Mutating a helical minibinder against angio-associated migratory cell protein

A binder at this site must cover a chemically mixed surface, where aromatic and aliphatic side chains on β-strands lie among exposed backbone groups and charged loops. Burying the nonpolar parts releases water, but any polar group buried with them needs a new partner. The target is angio-associated migratory cell protein from a flowering plant (Mesangiospermae), possibly a single domain of it.

Target sequence: MWKIGHGDWAKELPGHRDSVTCLAFSSDGKLLASGGFDGLIQVWDITLGSLKCTLEGPGGGIEWVRWHPRGYVVLAGSEDSTAWMWNGDKNVFLNMFSGHSSTVTCGDFTPDGKMVCTSSEDASLRIWNPRNGECVHVVRDHPYHTEGLTC

Starting binder, 70 residues: GVSKEDLAEVISDFRASMKANFEFMLLLNADAGSEEEVEAKSRRDFMEAPPRNTANFMRAARIKLRRRAQ

Predicted starting complex, target first:
């Protein structure tokens, strides 16, 4: 995942600086997902150079976006404490992951693609079953770590 | 109120979401064995998911409808 840098970049980027917070290419490189402060994720077809669809749902800005290792499934975390999952090729909602009490600062699919892991400023890491959105484990940092988890 | 047109769209979106979820379960279970084993495991996963997946879908659908009302 890439975040847009700072400096004189506003003249050279395809979108408005304040609207895009994160980017990720699909595992096959054919699609690009961009997340914004408005809670939207735009999915672009790289070959055509055009917008394919817009994913919506999260109530706050998008912190990060990820693609499943083997399919066109998009995962994103939000300032609203939730993470969301869609089929990014078809613009179809799949699931959401609710349980964190603060910004979801980092997340991804496990390398085998079978589970979802998220971390949050609530000082926890959570493991989710993406089939049904259920939180199956909660892991907290050592008691002397007062900072939230970050990527 | 939900209009007749909005209700039809929610139903269509729900069917699309359930279909996409089943396809995702096939993807997750691709290493379970034969094609028959993959399908059987995915069907089991799919049949065990509905209470939470329906609730999550309805939350997402309400958000979408509110945004259109603006």
């Amino acid at each position: 995942m890439w975040k847009i840098g700072h400096g004189d970049w506003a003249k050279e980027l395809p979108g408005h600086r304040d609207s895009v917070t994160c980017l990720a290419f699909s595992s096959d490189g054919k699609l690009l997902a961009s997340g914004g402060f408005d809670g939207l994720i735009q999915v672009w077809d790289i070959t055509l150079g055009s917008l394919k669809c817009t994913l919506e749902g999260p109530g706050g800005g998008i912190e990060w976006v990820r693609w499943h290792p083997r399919g066109y499934v998009v995962l994103a975390g939000s300032e609203d404490s939730t993470a969301w999952m869609w089929n990014g090729d078809k613009n179809v909602f799949l699931n959401m992951f609710s349980g964190h009490s603060s910004t979801v600062t980092c997340g991804d699919f496990t390398p085998d693609g079978k589970m979802v892991c998220t971390s949050s400023e609530d000082a926890s890491l959570r493991i989710w079953n993406p089939r049904n959105g259920e939180c199956v484990h909660v892991v907290r940092d050592h008691p002397y770590h007062t900072e939230g988890l970050t990527c | 109120g939900v209009s007749k047109e909005d209700l039809a769209e929610v139903i269509s979106d729900f069917r699309a979401s359930m279909k996409a979820n089943f396809e995702f379960m096939l993807l997750l279970n691709a290493d379970a064995g034969s094609e028959e084993e993959v399908e059987a495991k995915s069907r089991r996963d799919f049949m065990e998911a509905p209470p939470r997946n329906t609730a999550n879908f309805m939350r997402a659908a309400r958000i979408k409808l509110r945004r259109r009302a603006q």

The structures and outcomes described here all come from prediction, and none has been measured.

The binder meets the target with two helices. Helix 1 runs past the target's V92, F93 and L94 toward H68 and R70, while helix 2 reaches from R131 across to W84. Every mutation is in the binder, and each mutant is built on and compared with the best design so far, initially the starting sequence.

1. S17K lowers predicted affinity sharply. The serine in helix 1 hydrogen-bonds to the backbone of target F93. Lysine instead lies against F93 and bonds to the backbone of L94, while binder N21 loses its packing on target L94 and binder F24 its contact with target H68. A short side chain probably lets the helix sit snugly against this strand.

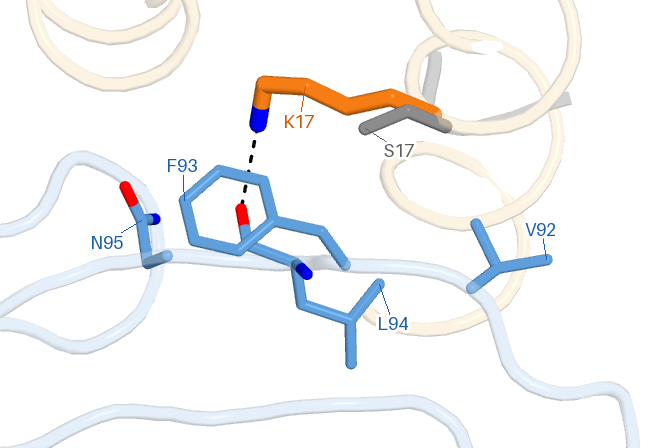
S17K near target V92, F93, L94 and N95, with the old side chain gray, the new one orange and target residues blue. Throughout, dashed lines are the polar contacts of just the one model drawn; the text counts only contacts that most of the models share.

2. A20W/R67T is strongly disfavored by the calculation. A20 in helix 1 rests on target V92, and R67 in helix 2 bonds to the backbone of target P58. The mutant adopts a different pose, with W20 making no lasting contact and T67 touching target W2. Tryptophan may be too bulky for alanine's place, but the two mutations are not separated.

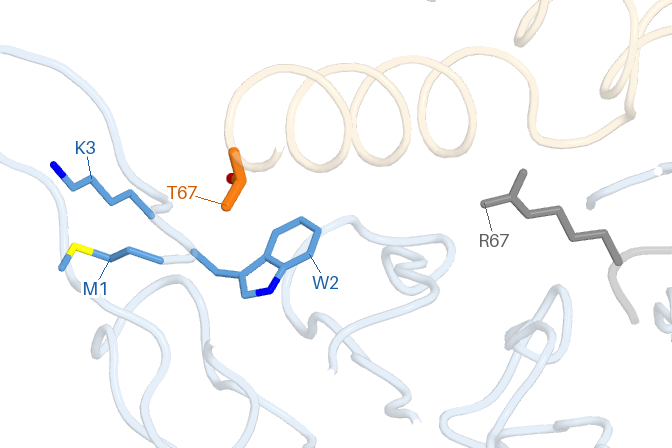
R67T near target M1, W2 and K3, with the old binder laid onto the new pose.

3. L27I/D45Y is expected to hurt binding badly. L27 in helix 1 lies against target H68 and R70, and D45 in helix 2 forms a salt bridge with target R131. Isoleucine moves the branch closer to the backbone, and tyrosine removes the charge. The mutant cannot be placed reliably, so its contacts are unknown.

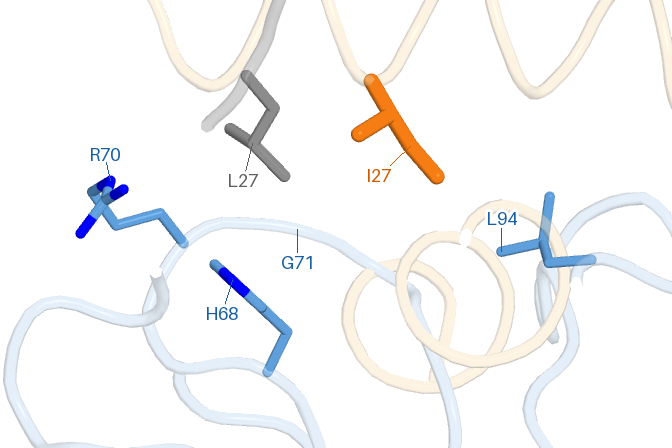
L27I near target H68, R70, G71 and L94, with the mutant laid onto the earlier design's pose.

4. R52Y/F57I scores far below the best design so far. Both positions are in helix 2. Tyrosine keeps the arginine's packing on target N132 and E134 but loses its hydrogen bonds to the backbone of N132 and G133. Isoleucine still touches target F93, although it cannot offer phenylalanine's broad aromatic face. Either loss could matter.

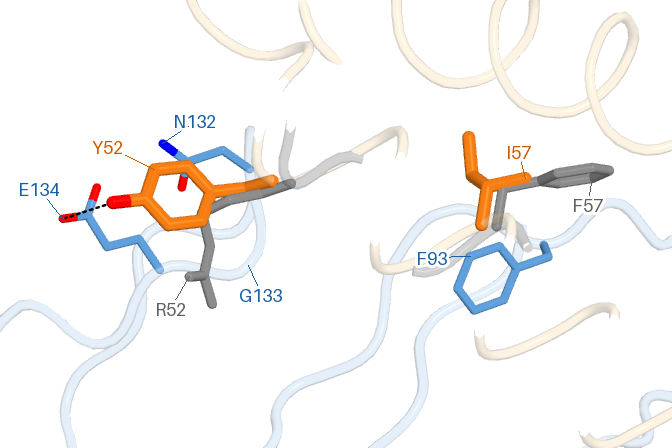
R52Y/F57I near target F93, N132, G133 and E134.

5. R52Y alone leaves predicted affinity about the same and is not kept. The backbone bonds again disappear, perhaps offset by a new one from binder N56 to target N132. The large loss in mutant 4 therefore seems to come from F57I, alone or in combination with the tyrosine.

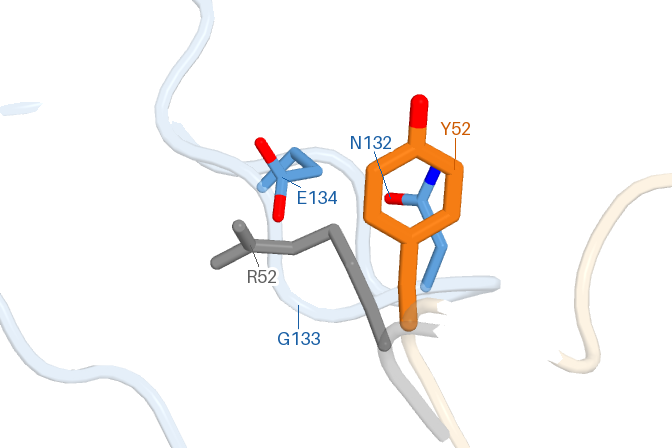
R52Y near target N132, G133 and E134.

6. With D45Y alone, predicted affinity falls steeply, and no dependable pose emerges. The aspartate both lies against target R131 and balances its charge, whereas tyrosine is neutral and much larger. This arginine appears to need a compact acidic partner. D45Y could account for mutant 3 by itself, leaving the effect of L27I unknown.

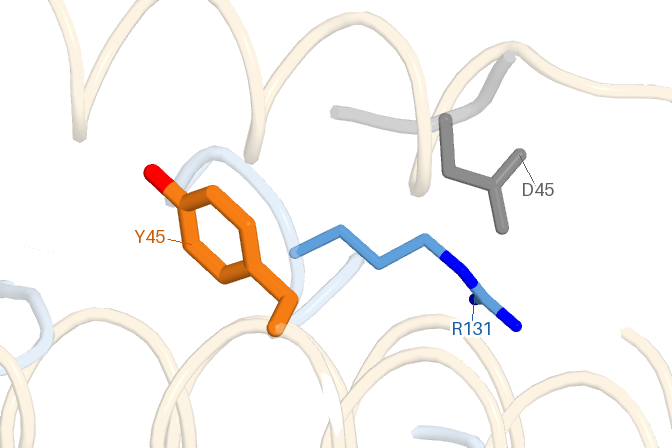
D45Y near target R131, with the mutant laid onto the earlier design's pose.

7. D31L is predicted to diminish binding greatly. The aspartate sits in the binder loop following helix 1 and pairs with target K114. With leucine, the position of the binder becomes uncertain. A nonpolar side chain may suit these charged surroundings poorly, or it may alter the loop's shape.

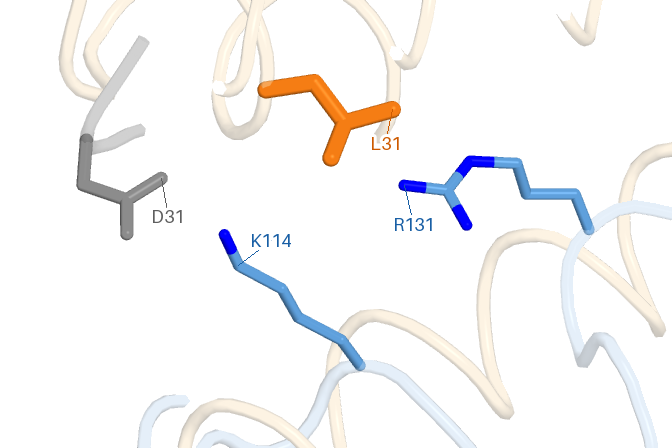
D31L near target K114 and R131, with the mutant laid onto the earlier design's pose.

8. E23D/D31E scores about level with the best design so far and is set aside. The shorter acid at 23 in helix 1 loses its salt bridge to target K90, and the longer acid at 31 loses the one to K114. Neither bridge seems essential, as is common for ion pairs exposed to water. The penalty for D31L thus more likely reflects the loss of polar character than of one particular pairing.

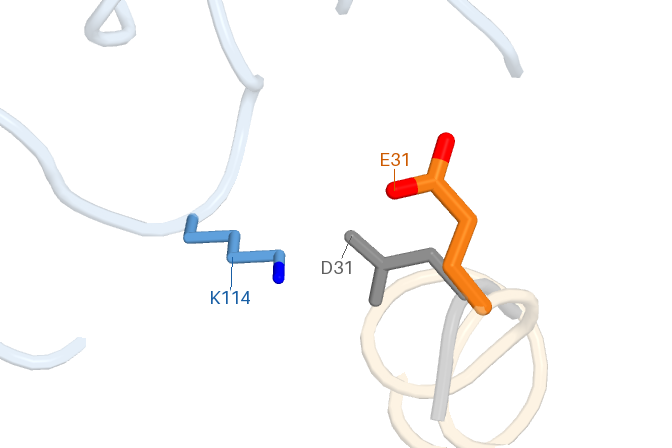
D31E near target K114.

9. The calculation heavily disfavors L27Q/R67A, which yields no reliable pose. Glutamine puts a polar amide where leucine covers target H68 and R70, and alanine cannot reach the backbone of target P58 as arginine does. Weakening both ends of the interface may be too much, though each mutation's share is unknown.

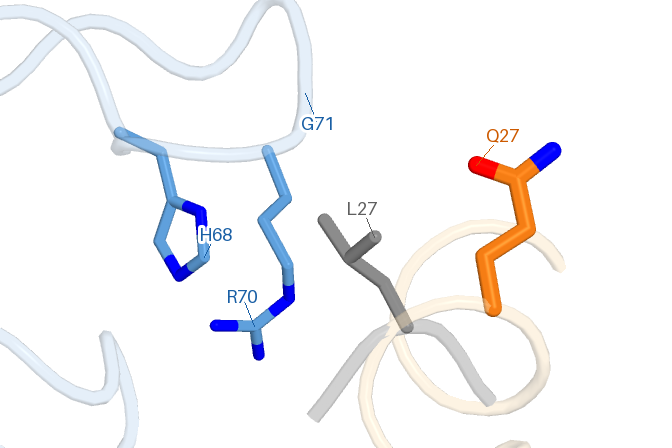
L27Q near target H68, R70 and G71, with the mutant laid onto the earlier design's pose.

10. Predicted affinity falls a long way with R52N/R67D. Both arginines of helix 2 become short side chains that hold no stable contact, giving up the target's N132–E134 stretch and P58. Binder F24 also shifts from target H68 toward L94. Since tyrosine is tolerated at 52, lost reach there or the charge reversal at 67 is a likelier cause than lost charge at 52.

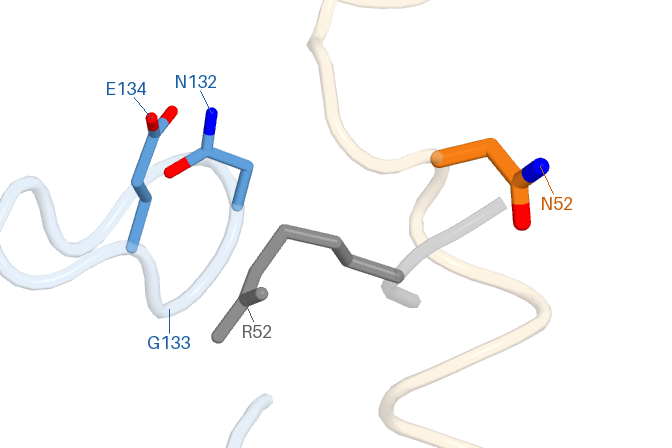
R52N near target N132, G133 and E134.

11. A60Y is favored by the calculation and becomes the best design so far. Alanine in helix 2 already touches target W84 and F93, but with only a methyl group. Tyrosine meets the same aromatic pair with a whole ring, which plausibly buries more of their surface. Binder K64 also comes to rest against target E56.

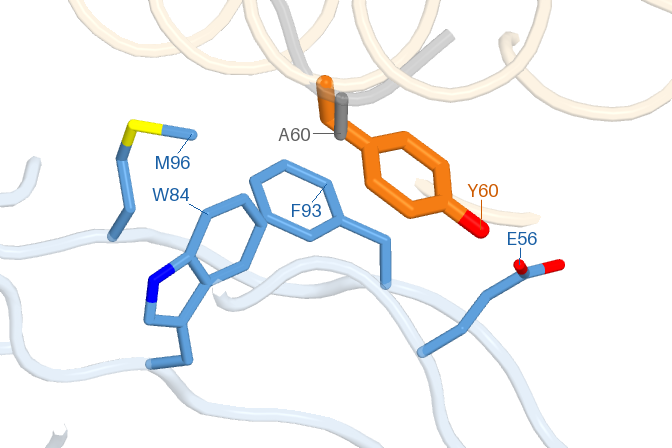
A60Y near target E56, W84, F93 and M96.

12. S17I/N56Y, built on A60Y, scores far below it. Isoleucine trades the serine's bond to the backbone of target F93 for packing on V92, and binder A16 and N21 lose their hold on that strand. In helix 2, tyrosine replaces the asparagine's bond to target N95 with one to the backbone of M96. Helix 1 loosens in a way that recalls S17K, but either mutation could contribute.

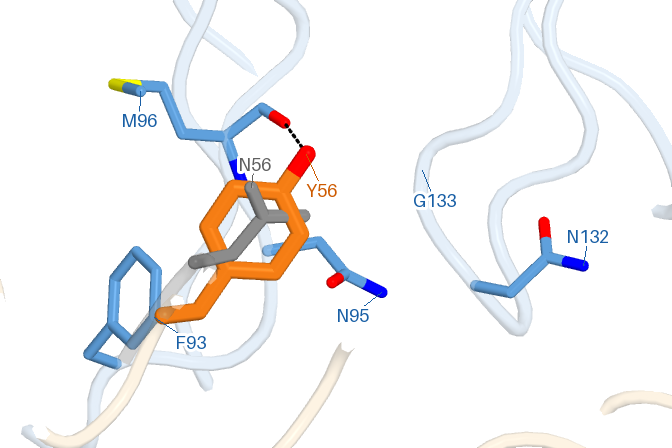
N56Y near target F93, N95, M96, N132 and G133.

13. L27E/R52T is expected to hurt binding. Glutamate only grazes target R70 and G71, so opposite charge does not appear to replace leucine's packing on H68 and R70. Threonine bonds to target E134 but no longer covers N132, and binder R67 loses a bond to the backbone of target G57. The cost cannot be assigned to either mutation.

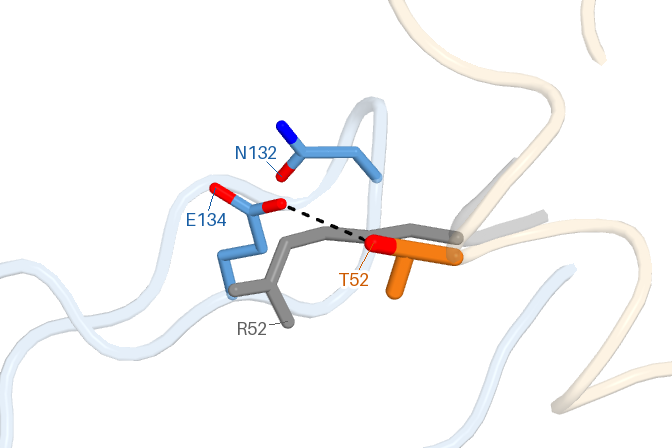
R52T near target N132 and E134.

14. N56L sends predicted affinity down sharply. Leucine is close to asparagine in size and still touches target F93, but it loses the contact with M96 and cannot hydrogen-bond to N95. Binder N53 loses its bond to N95 as well. These amides probably form a cooperative network, which neither leucine nor the earlier tyrosine fully reproduces.

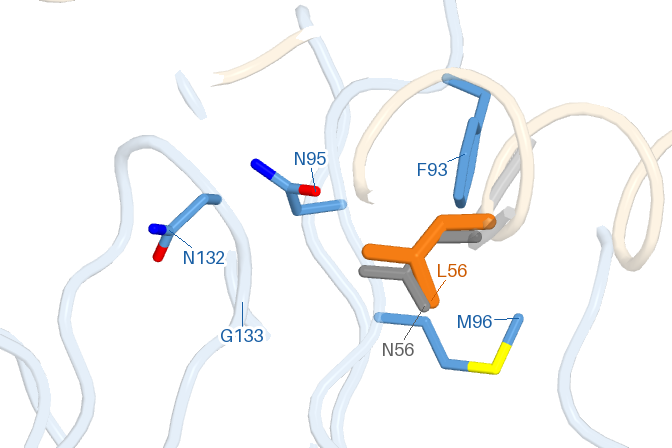
N56L near target F93, N95, M96, N132 and G133.

15. Predicted affinity rises with D13E/P50L, and both mutations join A60Y in the best design so far. Neither position holds a lasting target contact before or after, so direct contacts do not explain the gain. Glutamate suits a helix better than aspartate, and leucine better than proline, so helices 1 and 2 may be better formed. Binder A49 now lies against target N132 and binder N56 bonds to its backbone, but neither mutation can be credited separately.

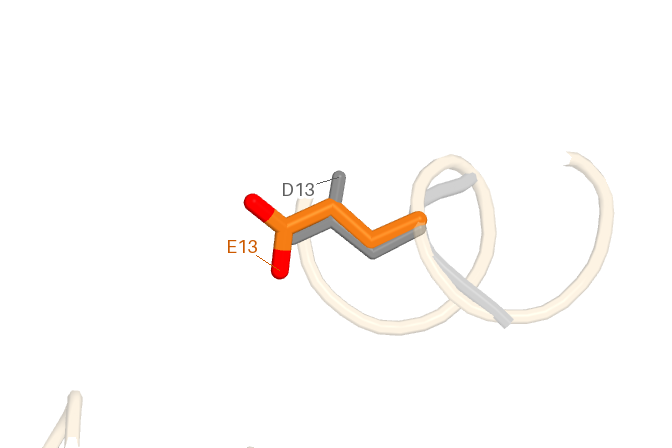
D13E, with no target residue close enough to be drawn.

16. S17E/F57V is predicted to diminish binding. Glutamate lies against target V92 and F93 without the serine's backbone bond, and binder A16 and N21 again lose their contacts with that strand. Valine still meets target F93, with less surface than phenylalanine. Both changes resemble earlier unfavorable ones, and a new bond from binder Y60 to the backbone of target E56 evidently does not compensate.

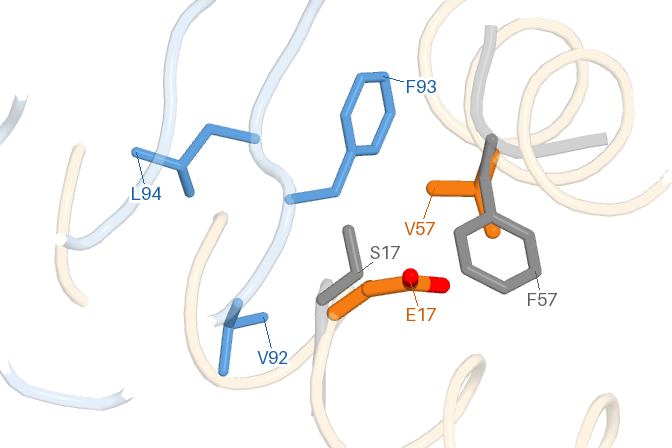
S17E/F57V near target V92, F93 and L94.

17. R52F/R67Y scores below the best design so far. Phenylalanine packs on target N132 and E134 without backbone bonds, much as the tolerated tyrosine does. Y67 gives up the arginine's bonds to the backbone of target G57 and P58 and merely brushes G59, while binder K64 leaves target E56. Position 67 is the likelier cause, although it is not changed alone.

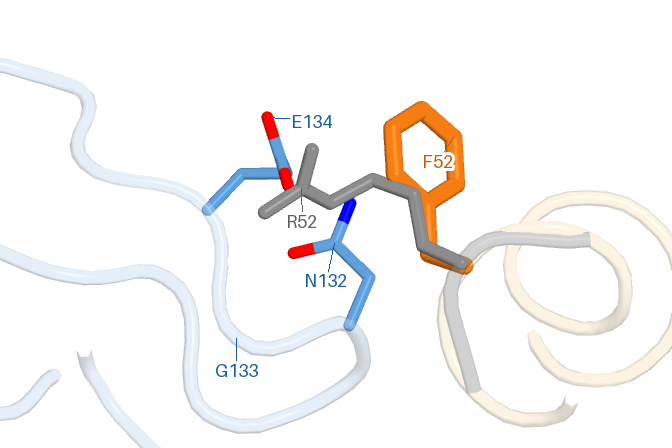
R52F near target N132, G133 and E134.

18. I63L makes no appreciable difference to predicted affinity and is not adopted. Both isomers pack against target W84 from helix 2, suggesting that this contact needs nonpolar bulk more than a particular branching pattern.

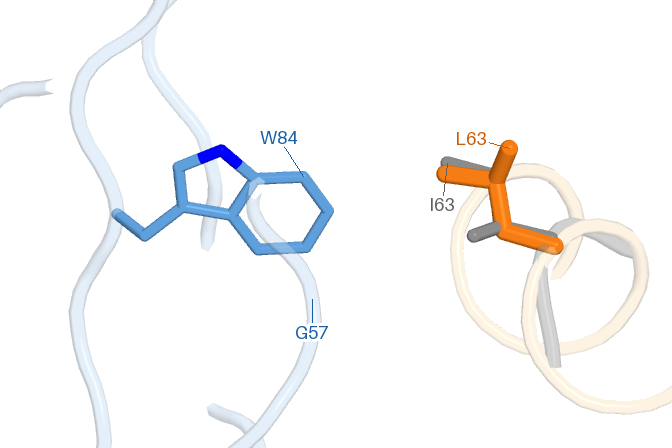
I63L near target G57 and W84.

19. With R59K, predicted affinity holds roughly steady, and the arginine stays. Lysine preserves the packing of this helix 2 position on target M96 but loses the hydrogen bond to S98. The shared aliphatic stem seems to matter more than that bond.

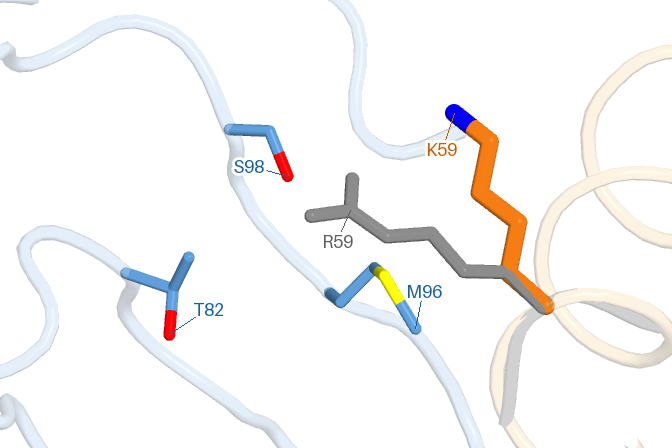
R59K near target T82, M96 and S98.

The best design overall is D13E/P50L/A60Y. It scores far above the starting binder, and its interface is predicted with confidence.

Final binder: GVSKEDLAEVISEFRASMKANFEFMLLLNADAGSEEEVEAKSRRDFMEALPRNTANFMRYARIKLRRRAQ

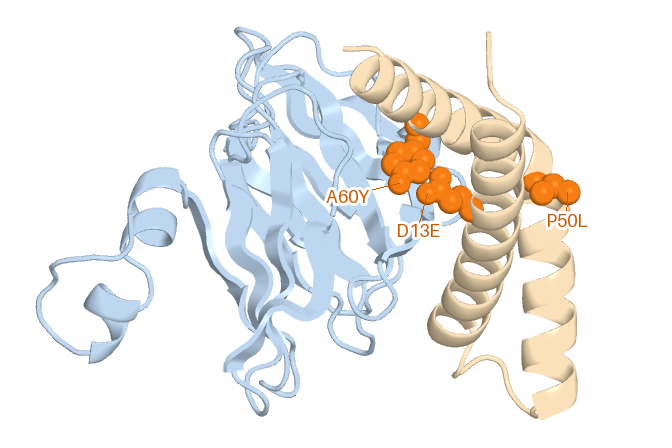
The final complex, with the target pale blue, the binder pale orange and side chains that differ from the start shown as orange spheres.

The predictions favor a binder that covers the target's aromatic W84 and F93 with tyrosine at 60, probably supported by phenylalanine at 57, with isoleucine or leucine at 63. Next to this patch they favor compact polar groups: serine at 17 for the backbone of target F93, asparagine at 56 for target N95, and aspartate at 45 for target R131. Binder F24 packs among target H68, V73, M85 and P130, although it is never varied. Alanine at 20, leucine at 27 and arginine at 67 look worth keeping on the weaker evidence of double mutants, and the helix-friendly pair E13 and L50 is favored away from the target.

There is latitude at 52 for arginine or tyrosine, at 59 for arginine or lysine, and at 23 and 31 for acids of either length. The calculations argue against larger side chains at 17, nonpolar or aromatic replacements for the polar groups at 31, 45 and 56, and, less directly, smaller aliphatic residues at 57.